The starting design was a nanobody modelled against a largely helical face of a YfiR family protein from Bacteroidota, possibly a single domain of it. All structures and outcomes here were computed, not measured.

Target sequence: MTLKNKYIILLLYLLFANALQAQVSEYNHKAAFIERFTRFIEWPNSIERDTFKLAVIGKTPLKATLSELFIDLKIKGHNVELIYTNNLNDLTKVNLIFISKSEKKRINEILAFTDKYPILTIGDSKGFCDKGVHINMYVDDNYIRYEINQDAIEKSDLKVSSQLLSSAKIIKSND

Starting binder: QVQLQESGGGLVQAGGSLRLSCAASGNPFGILIMGWYRQAPGKEREFVAAILVDGDTQYADSVKGRFTISRDNAKNTVYLQMNSLKPEDTAVYYCASLLVRYWGQGTQVTVSS

Computed backbone of the complex, before any changes:
Amino acid sequence: MTLKNKYIILLLYLLFANALQAQVSEYNHKAAFIERFTRFIEWPNSIERDTFKLAVIGKTPLKATLSELFIDLKIKGHNVELIYTNNLNDLTKVNLIFISKSEKKRINEILAFTDKYPILTIGDSKGFCDKGVHINMYVDDNYIRYEINQDAIEKSDLKVSSQLLSSAKIIKSND
Amino acid sequence: QVQLQESGGGLVQAGGSLRLSCAASGNPFGILIMGWYRQAPGKEREFVAAILVDGDTQYADSVKGRFTISRDNAKNTVYLQMNSLKPEDTAVYYCASLLVRYWGQGTQVTVSS
């Protein structure tokens, strides 16, 4: 292998490593934003349990990042129990559900279930708030931004702070 | 890559105070949630305090009211002000990036009775 070929192989490896690092950075930010959102949401009185239950439905790099973050950090003063499942029956008592874009085809089924309970729904896929997901994160020019379907949050007996609303793109559901 | 450099450890009498510093550099996502952990001899490393880039804080119950975490985003530096120190606070204190689980080399704090 010539020296030129070794240089080319090293350059391609560095480009691949850069792309991987950018993906990790995005999901680290999304995990931090999920924690931040919870500060601006009030669950009904009966929900102050011993643990805050956070579920992740579908395939996402976010699972690893959330696992690391919530080893030691709390939500609403509670330890965080992470639930990684694709089974809706596991979700009857959770406080928050992250819905991966892999679940696009199931979104109506998932929301028909979660709308029965005071469960905060968060996604990161275009169109989720139009379907009734409460909060949808997206990347705009290296910043995490978010859409909120305020009517959907309030139908779930959740209260959202005006601070969170003031920075959001407000979305109405497609009925 | 996050790089973390702790300073400010030492020997102090019970009831005294110390201020630890942690200079952070590198990947900005790695400094988004910063904190302090400690490890006493023969024990597991335990969480002490965390601070987000926006200044929100969390504390372990054992240090609440005595320790204060703060950050200077312009200097990328995190501080741990430790007051009313007890012999039980004796440990190696590690600066950490919580999202990527990097720890510094640590700084020894010894509280004599």

Numbering is sequential along each chain rather than by an antibody scheme. The binder's CDR1 lay against target S25, H29, A32 and L69, while D54 and D56 in CDR2 faced the target's basic R36 and R39. In CDR3, L98 and L99 covered target L73 and L69, and R101 paired with target E68 and D72. Framework residues Y37 and F47 also met target D72.

## Trial 1: positions 50, 56 and 99

With A to L at position 50, D to E at position 56 and L to R at position 99, the complex was predicted to be less stable. No reliable pose emerged. Binder L99 had rested on target N28 and L69, where a charge may fit poorly, but the three effects could not be separated.

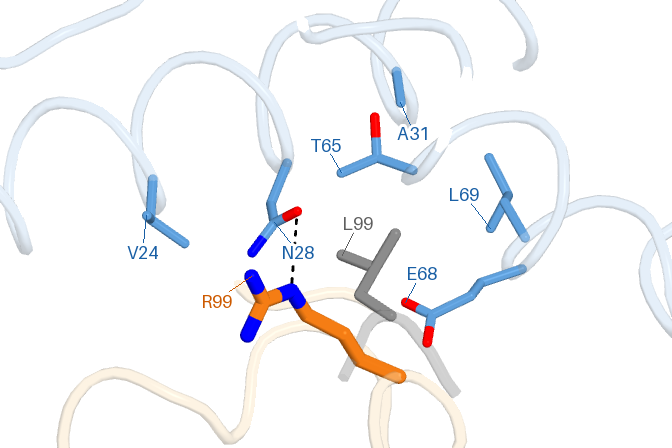
L to R at position 99 (old side chain gray, new orange) near target N28, E68 and L69 (blue). Throughout, dashed lines are the polar contacts of just the one model drawn; the discussion ignores those that don't recur across predictions.

## Trial 2: positions 29 and 56

Benchmarked against the parent sequence, F to S at position 29 with D to G at position 56 ranked far higher for predicted binding. Binder S29 gave up the ring's packing on target S25 and H29, and binder G56 lost the salt bridge to target R39. These losses did not explain the gain. Both mutations were carried forward.

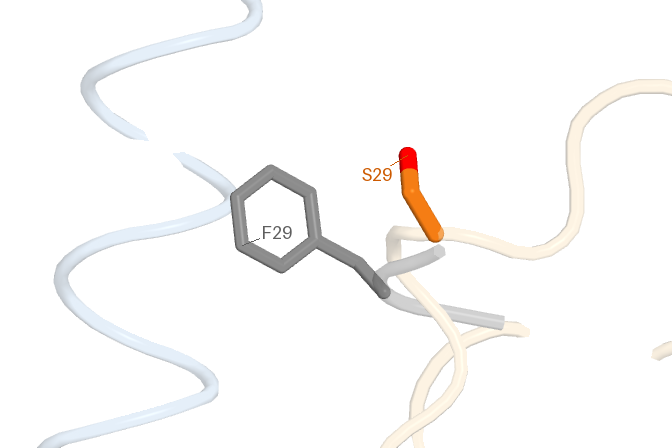
F to S at position 29, with the old binder laid onto the new pose.

## Trial 3: positions 33 and 99

I to L at position 33 and L to R at position 99 yielded a binder expected to grip far less firmly. Binder L33 reached target L69, while R99 left it, forming hydrogen bonds to target N28 and T65 and a salt bridge to E68. Those bonds may not have repaid the cost of stripping water from arginine.

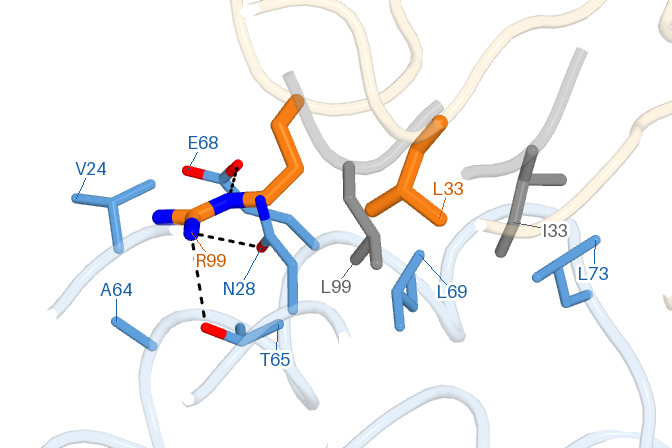
The mutations to L33 and R99 near target N28, T65, E68 and L69.

## Trial 4: positions 32 and 99

Once the binder acquired L to E at position 32 and L to F at position 99, the modelled complex was less stable. Binder E32 still touched target N28 and H29; binder F99 kept target N28 and L69 but traded T65 and E68 for A31. A partly buried carboxylate or the bulkier ring could have been responsible.

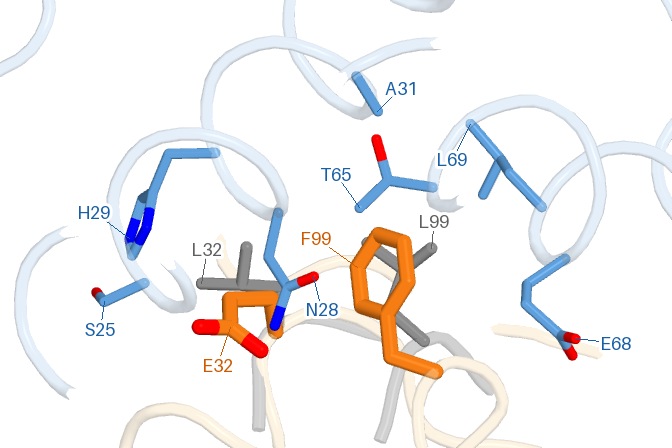
The mutations to E32 and F99 near target N28, H29, A31 and L69.

## Trial 5: positions 31, 33 and 56

Against the parent sequence, I to F at position 31, I to V at position 33 and G to D at position 56 together ranked higher for predicted binding. Binder F31 made no lasting contact, but V33 settled onto target L69 and L73, which isoleucine had only grazed. Binder D56 regained its salt bridge to target R39, and binder S29 now hydrogen-bonded to target N28. Closer hydrophobic fit may have helped, though no mutation was isolated. All three were kept.

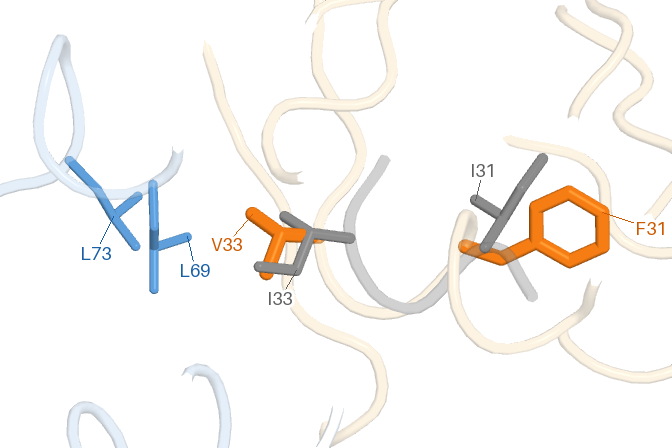
The mutations to F31 and V33, with target L69 and L73.

## Trial 6: position 56

D to Q at position 56 gave a binder predicted to hold about as firmly. Glutamine still lay against target R39, without the salt bridge or the like charge near target E35. Lost attraction and relieved repulsion may have cancelled. The parent sequence kept D56.

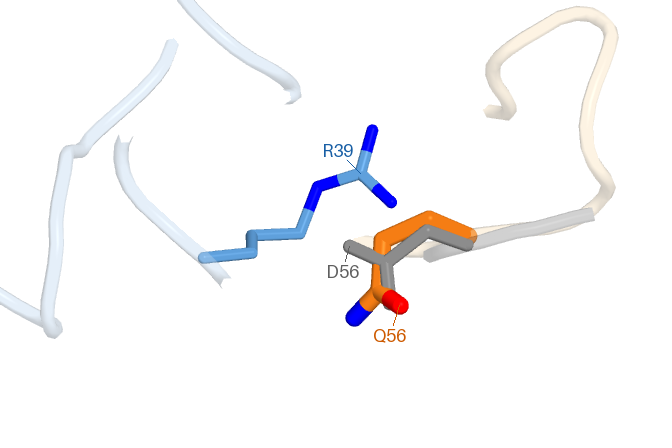
D to Q at position 56 beside target R39.

## Trial 7: positions 29, 57 and 58

With S to F at position 29, T to A at position 57 and Q to E at position 58, the computed complex was far less stable. It had no dependable pose. Binder T57 had made no lasting contact, whereas S29 and Q58 had hydrogen-bonded to target N28 and the K74 backbone, respectively, making their replacement the likelier cause.

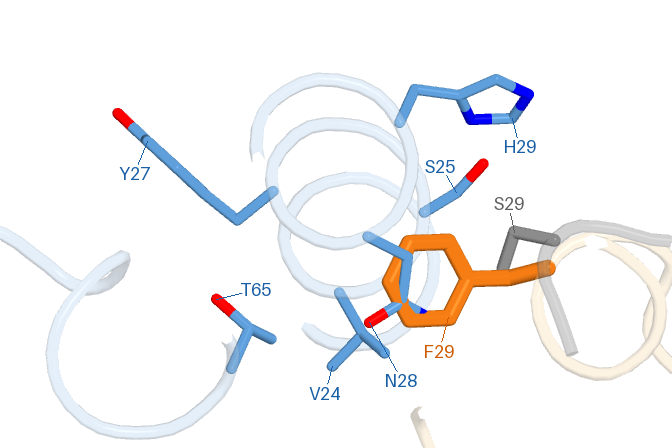
S to F at position 29, laid onto the earlier pose, near target S25, N28 and H29.

## Trial 8: positions 29 and 54

Compared with the parent sequence, S to F at position 29 with D to G at position 54 ranked lower for predicted binding. Binder F29 touched target S25 but lost the hydrogen bond to N28, and binder G54 lost the salt bridge to target R39. Either polar loss could have mattered.

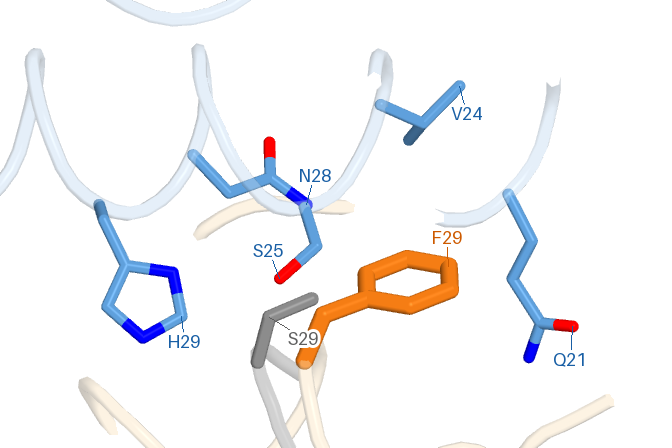
S to F at position 29 near target S25 and N28.

## Trial 9: position 32

L to P at position 32 yielded a binder expected to grip less firmly. Proline kept target N28 and H29 but lost A32, and binder S29 came away from target S25 and N28. The constrained backbone may have reshaped CDR1.

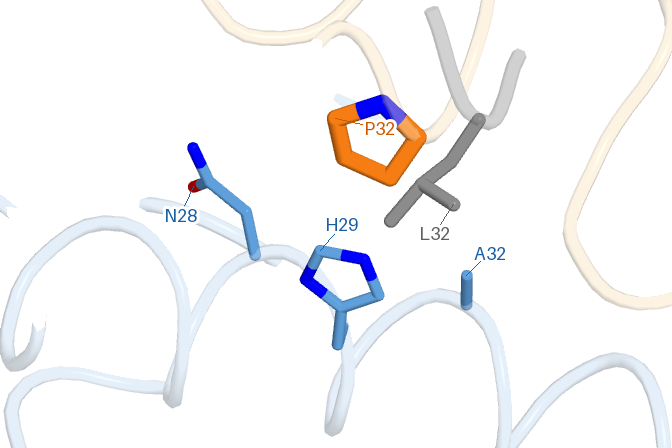
L to P at position 32 beside target N28, H29 and A32.

## Trial 10: positions 27, 52 and 54

Given N to F at position 27, L to I at position 52 and D to N at position 54, the complex was predicted to be less stable. The pose shifted, with binder I52 reaching target A32, L69 and L73 and binder F27 finding no partner. Binder N54 lost the salt bridge to target R39, and binder S29 lost its contacts, perhaps outweighing the new packing.

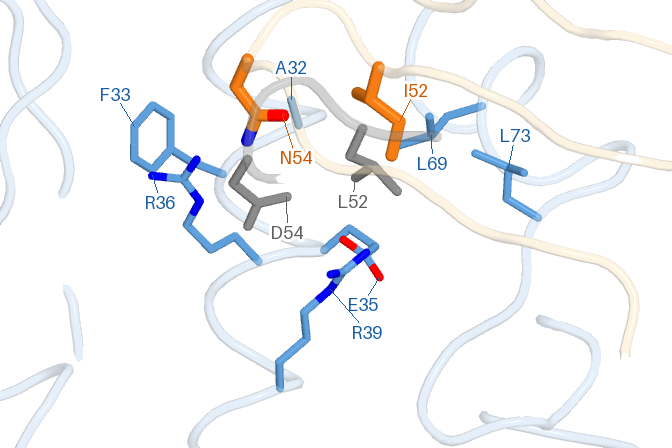
The mutations to I52 and N54 near target A32, R36, R39, L69 and L73.

## Trial 11: position 99

Set against the parent sequence, L to G at position 99 ranked far lower for computed binding. Leucine had packed against target N28 and L69, which glycine only brushed, and CDR1 lost contacts too. This lone mutation suggested that binder L99 was a hydrophobic anchor that also steadied the neighbouring loop.

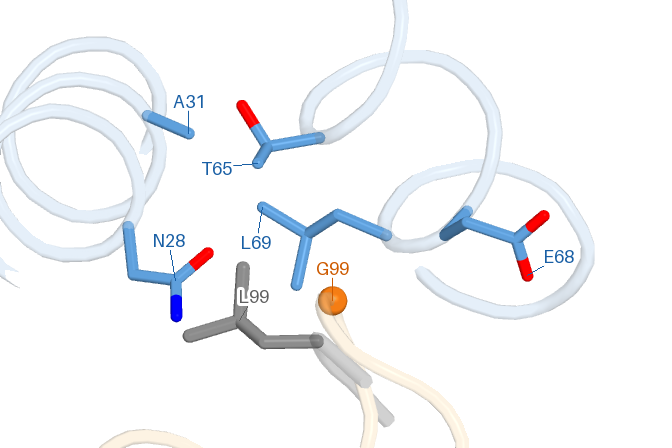
L to G at position 99 near target N28 and L69.

## Trial 12: position 55

G to D at position 55 produced a binder predicted to grip more firmly. Neither residue made a lasting target contact, so the effect was probably indirect, through loop shape or attraction to the basic patch. Binder F47 and L52 gained packing on target L73, and binder V53 on target A32, although binder D54 lost its salt bridge to target R39. D55 joined the parent sequence.

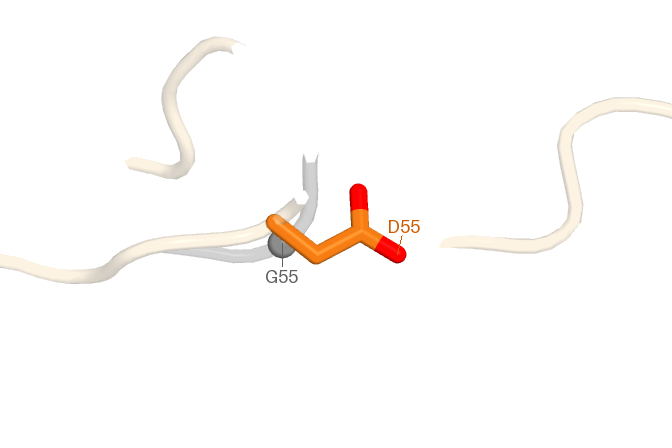
G to D at position 55, with no target residue close enough to draw.

## Trial 13: position 29

Once the binder acquired S to R at position 29, the modelled complex was less stable. Arginine lay against target H29, abandoning serine's packing on target S25 and hydrogen bond to N28. It was probably too long for that niche.

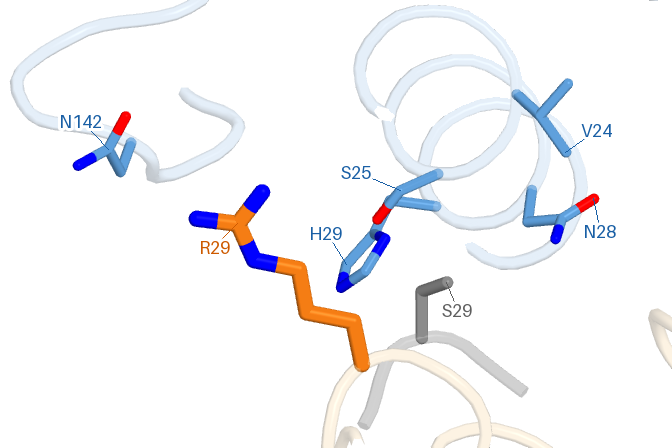
S to R at position 29 near target S25, N28 and H29.

## Trial 14: positions 52 and 98

Benchmarked against the parent sequence, L to Y at position 52 with L to T at position 98 ranked far lower for predicted binding. No trustworthy pose was found. Both leucines had touched target L73, so crowding by tyrosine or poorer hydrophobic cover from threonine was plausible.

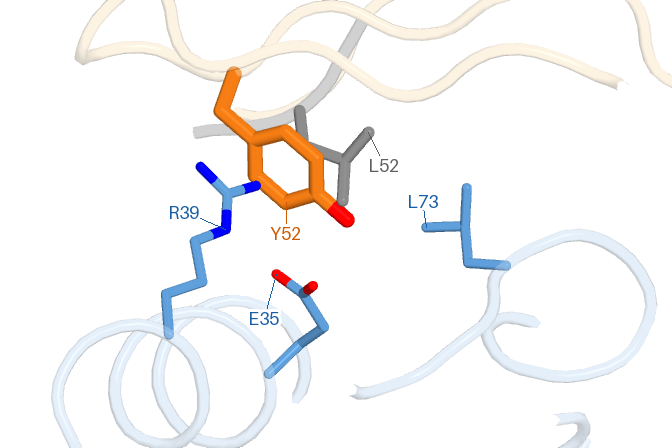
L to Y at position 52 near target E35, R39 and L73.

## Trial 15: positions 52, 99 and 101

L to Y at position 52, L to Y at position 99 and R to G at position 101 yielded a binder expected to hold far less firmly. Its placement was uncertain. Glycine could not replace arginine's salt bridges to target E68 and D72, and the tyrosines may have been too bulky for the leucine sites.

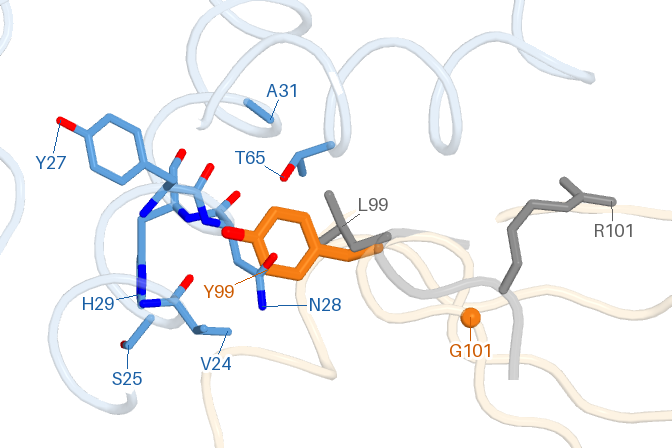
The mutations to Y99 and G101, laid onto the earlier pose, with target N28, A31 and T65.

## Trial 16: positions 53 and 101

With V to Y at position 53 and R to V at position 101, the computed complex was far less stable. Binder Y53 retained packing on target A32, F33 and R36 but lost the backbone hydrogen bond to R39. Binder V101 lost both salt bridges to target E68 and D72, possibly the greater cost.

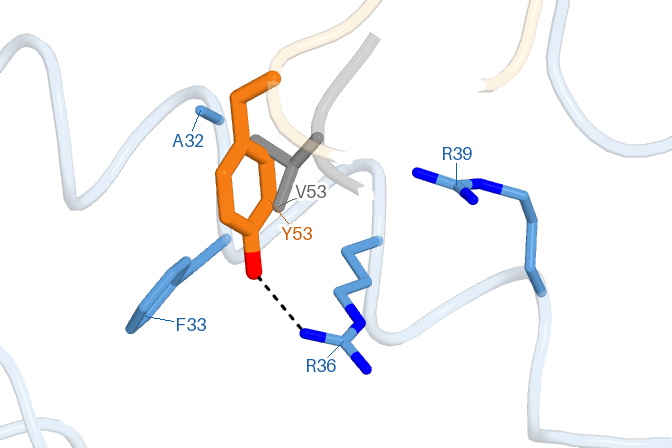
V to Y at position 53 near target A32, F33, R36 and R39.

## Trial 17: positions 29 and 53

Relative to the parent sequence, S to L at position 29 with V to P at position 53 ranked far lower for predicted binding. Binder L29 touched target Q21, V24 and S25 but lost the N28 hydrogen bond. Binder P53 kept only target A32, losing F33, R36 and R39. New polar contacts elsewhere in CDR2 apparently did not compensate.

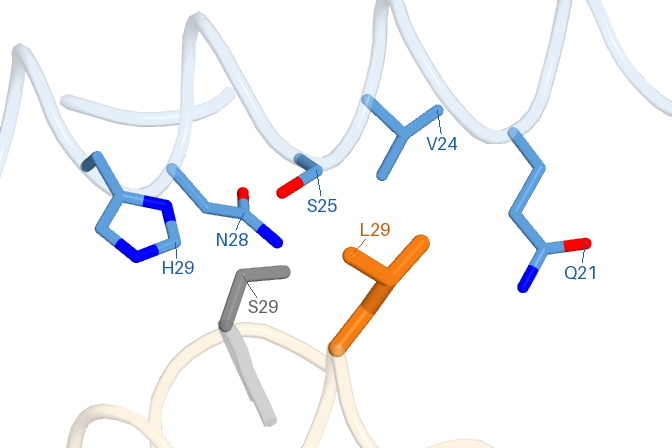
S to L at position 29 near target Q21, V24 and S25.

## Trial 18: positions 50, 52 and 101

A to G at position 50, L to M at position 52 and R to L at position 101 gave a binder predicted to grip far less firmly. Binder G50 lost only a glancing contact, and M52 preserved packing on target E35 and L73. Suspicion therefore fell on binder L101, which could not form salt bridges with target E68 and D72.

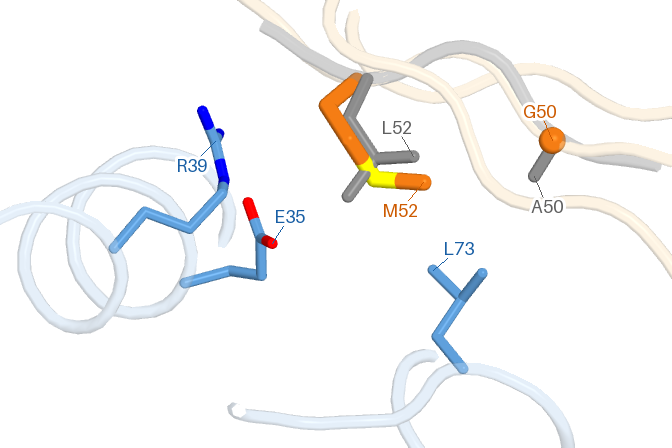
The mutations to G50 and M52 near target E35, R39 and L73.

## What the predictions favored

The best design came from trial 12 and ranked far above the start for predicted binding, with a confidently modelled interface. It differed by S29, F31, V33 and D55.

Final binder: QVQLQESGGGLVQAGGSLRLSCAASGNPSGFLVMGWYRQAPGKEREFVAAILVDDDTQYADSVKGRFTISRDNAKNTVYLQMNSLKPEDTAVYYCASLLVRYWGQGTQVTVSS

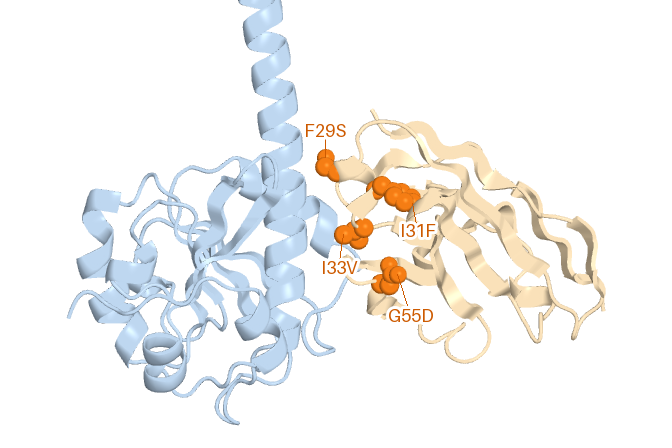
The final complex, with the target pale blue, the binder pale orange and side chains changed from the start as orange spheres.

The predictions favored an aliphatic centre, with binder V33 and L99 on target L69, binder L52 and L98 on target L73, and binder V53 on target A32 and F33. Around it they favored matched polar groups: a small hydrogen-bonding S29 for target N28, an acidic CDR2 near target R36 and R39, binder Q58 for the target K74 backbone, and binder R101 for target E68 and D72, supported by framework Y37 and F47. Binder position 56 tolerated neutral glutamine.

In the binder, the predictions argued against glycine at 99, proline at 32 and large residues at 29. Charged or aromatic residues at 99, tyrosine at 52 and loss of D54 or R101 also looked worth avoiding, though these were only tried alongside other mutations.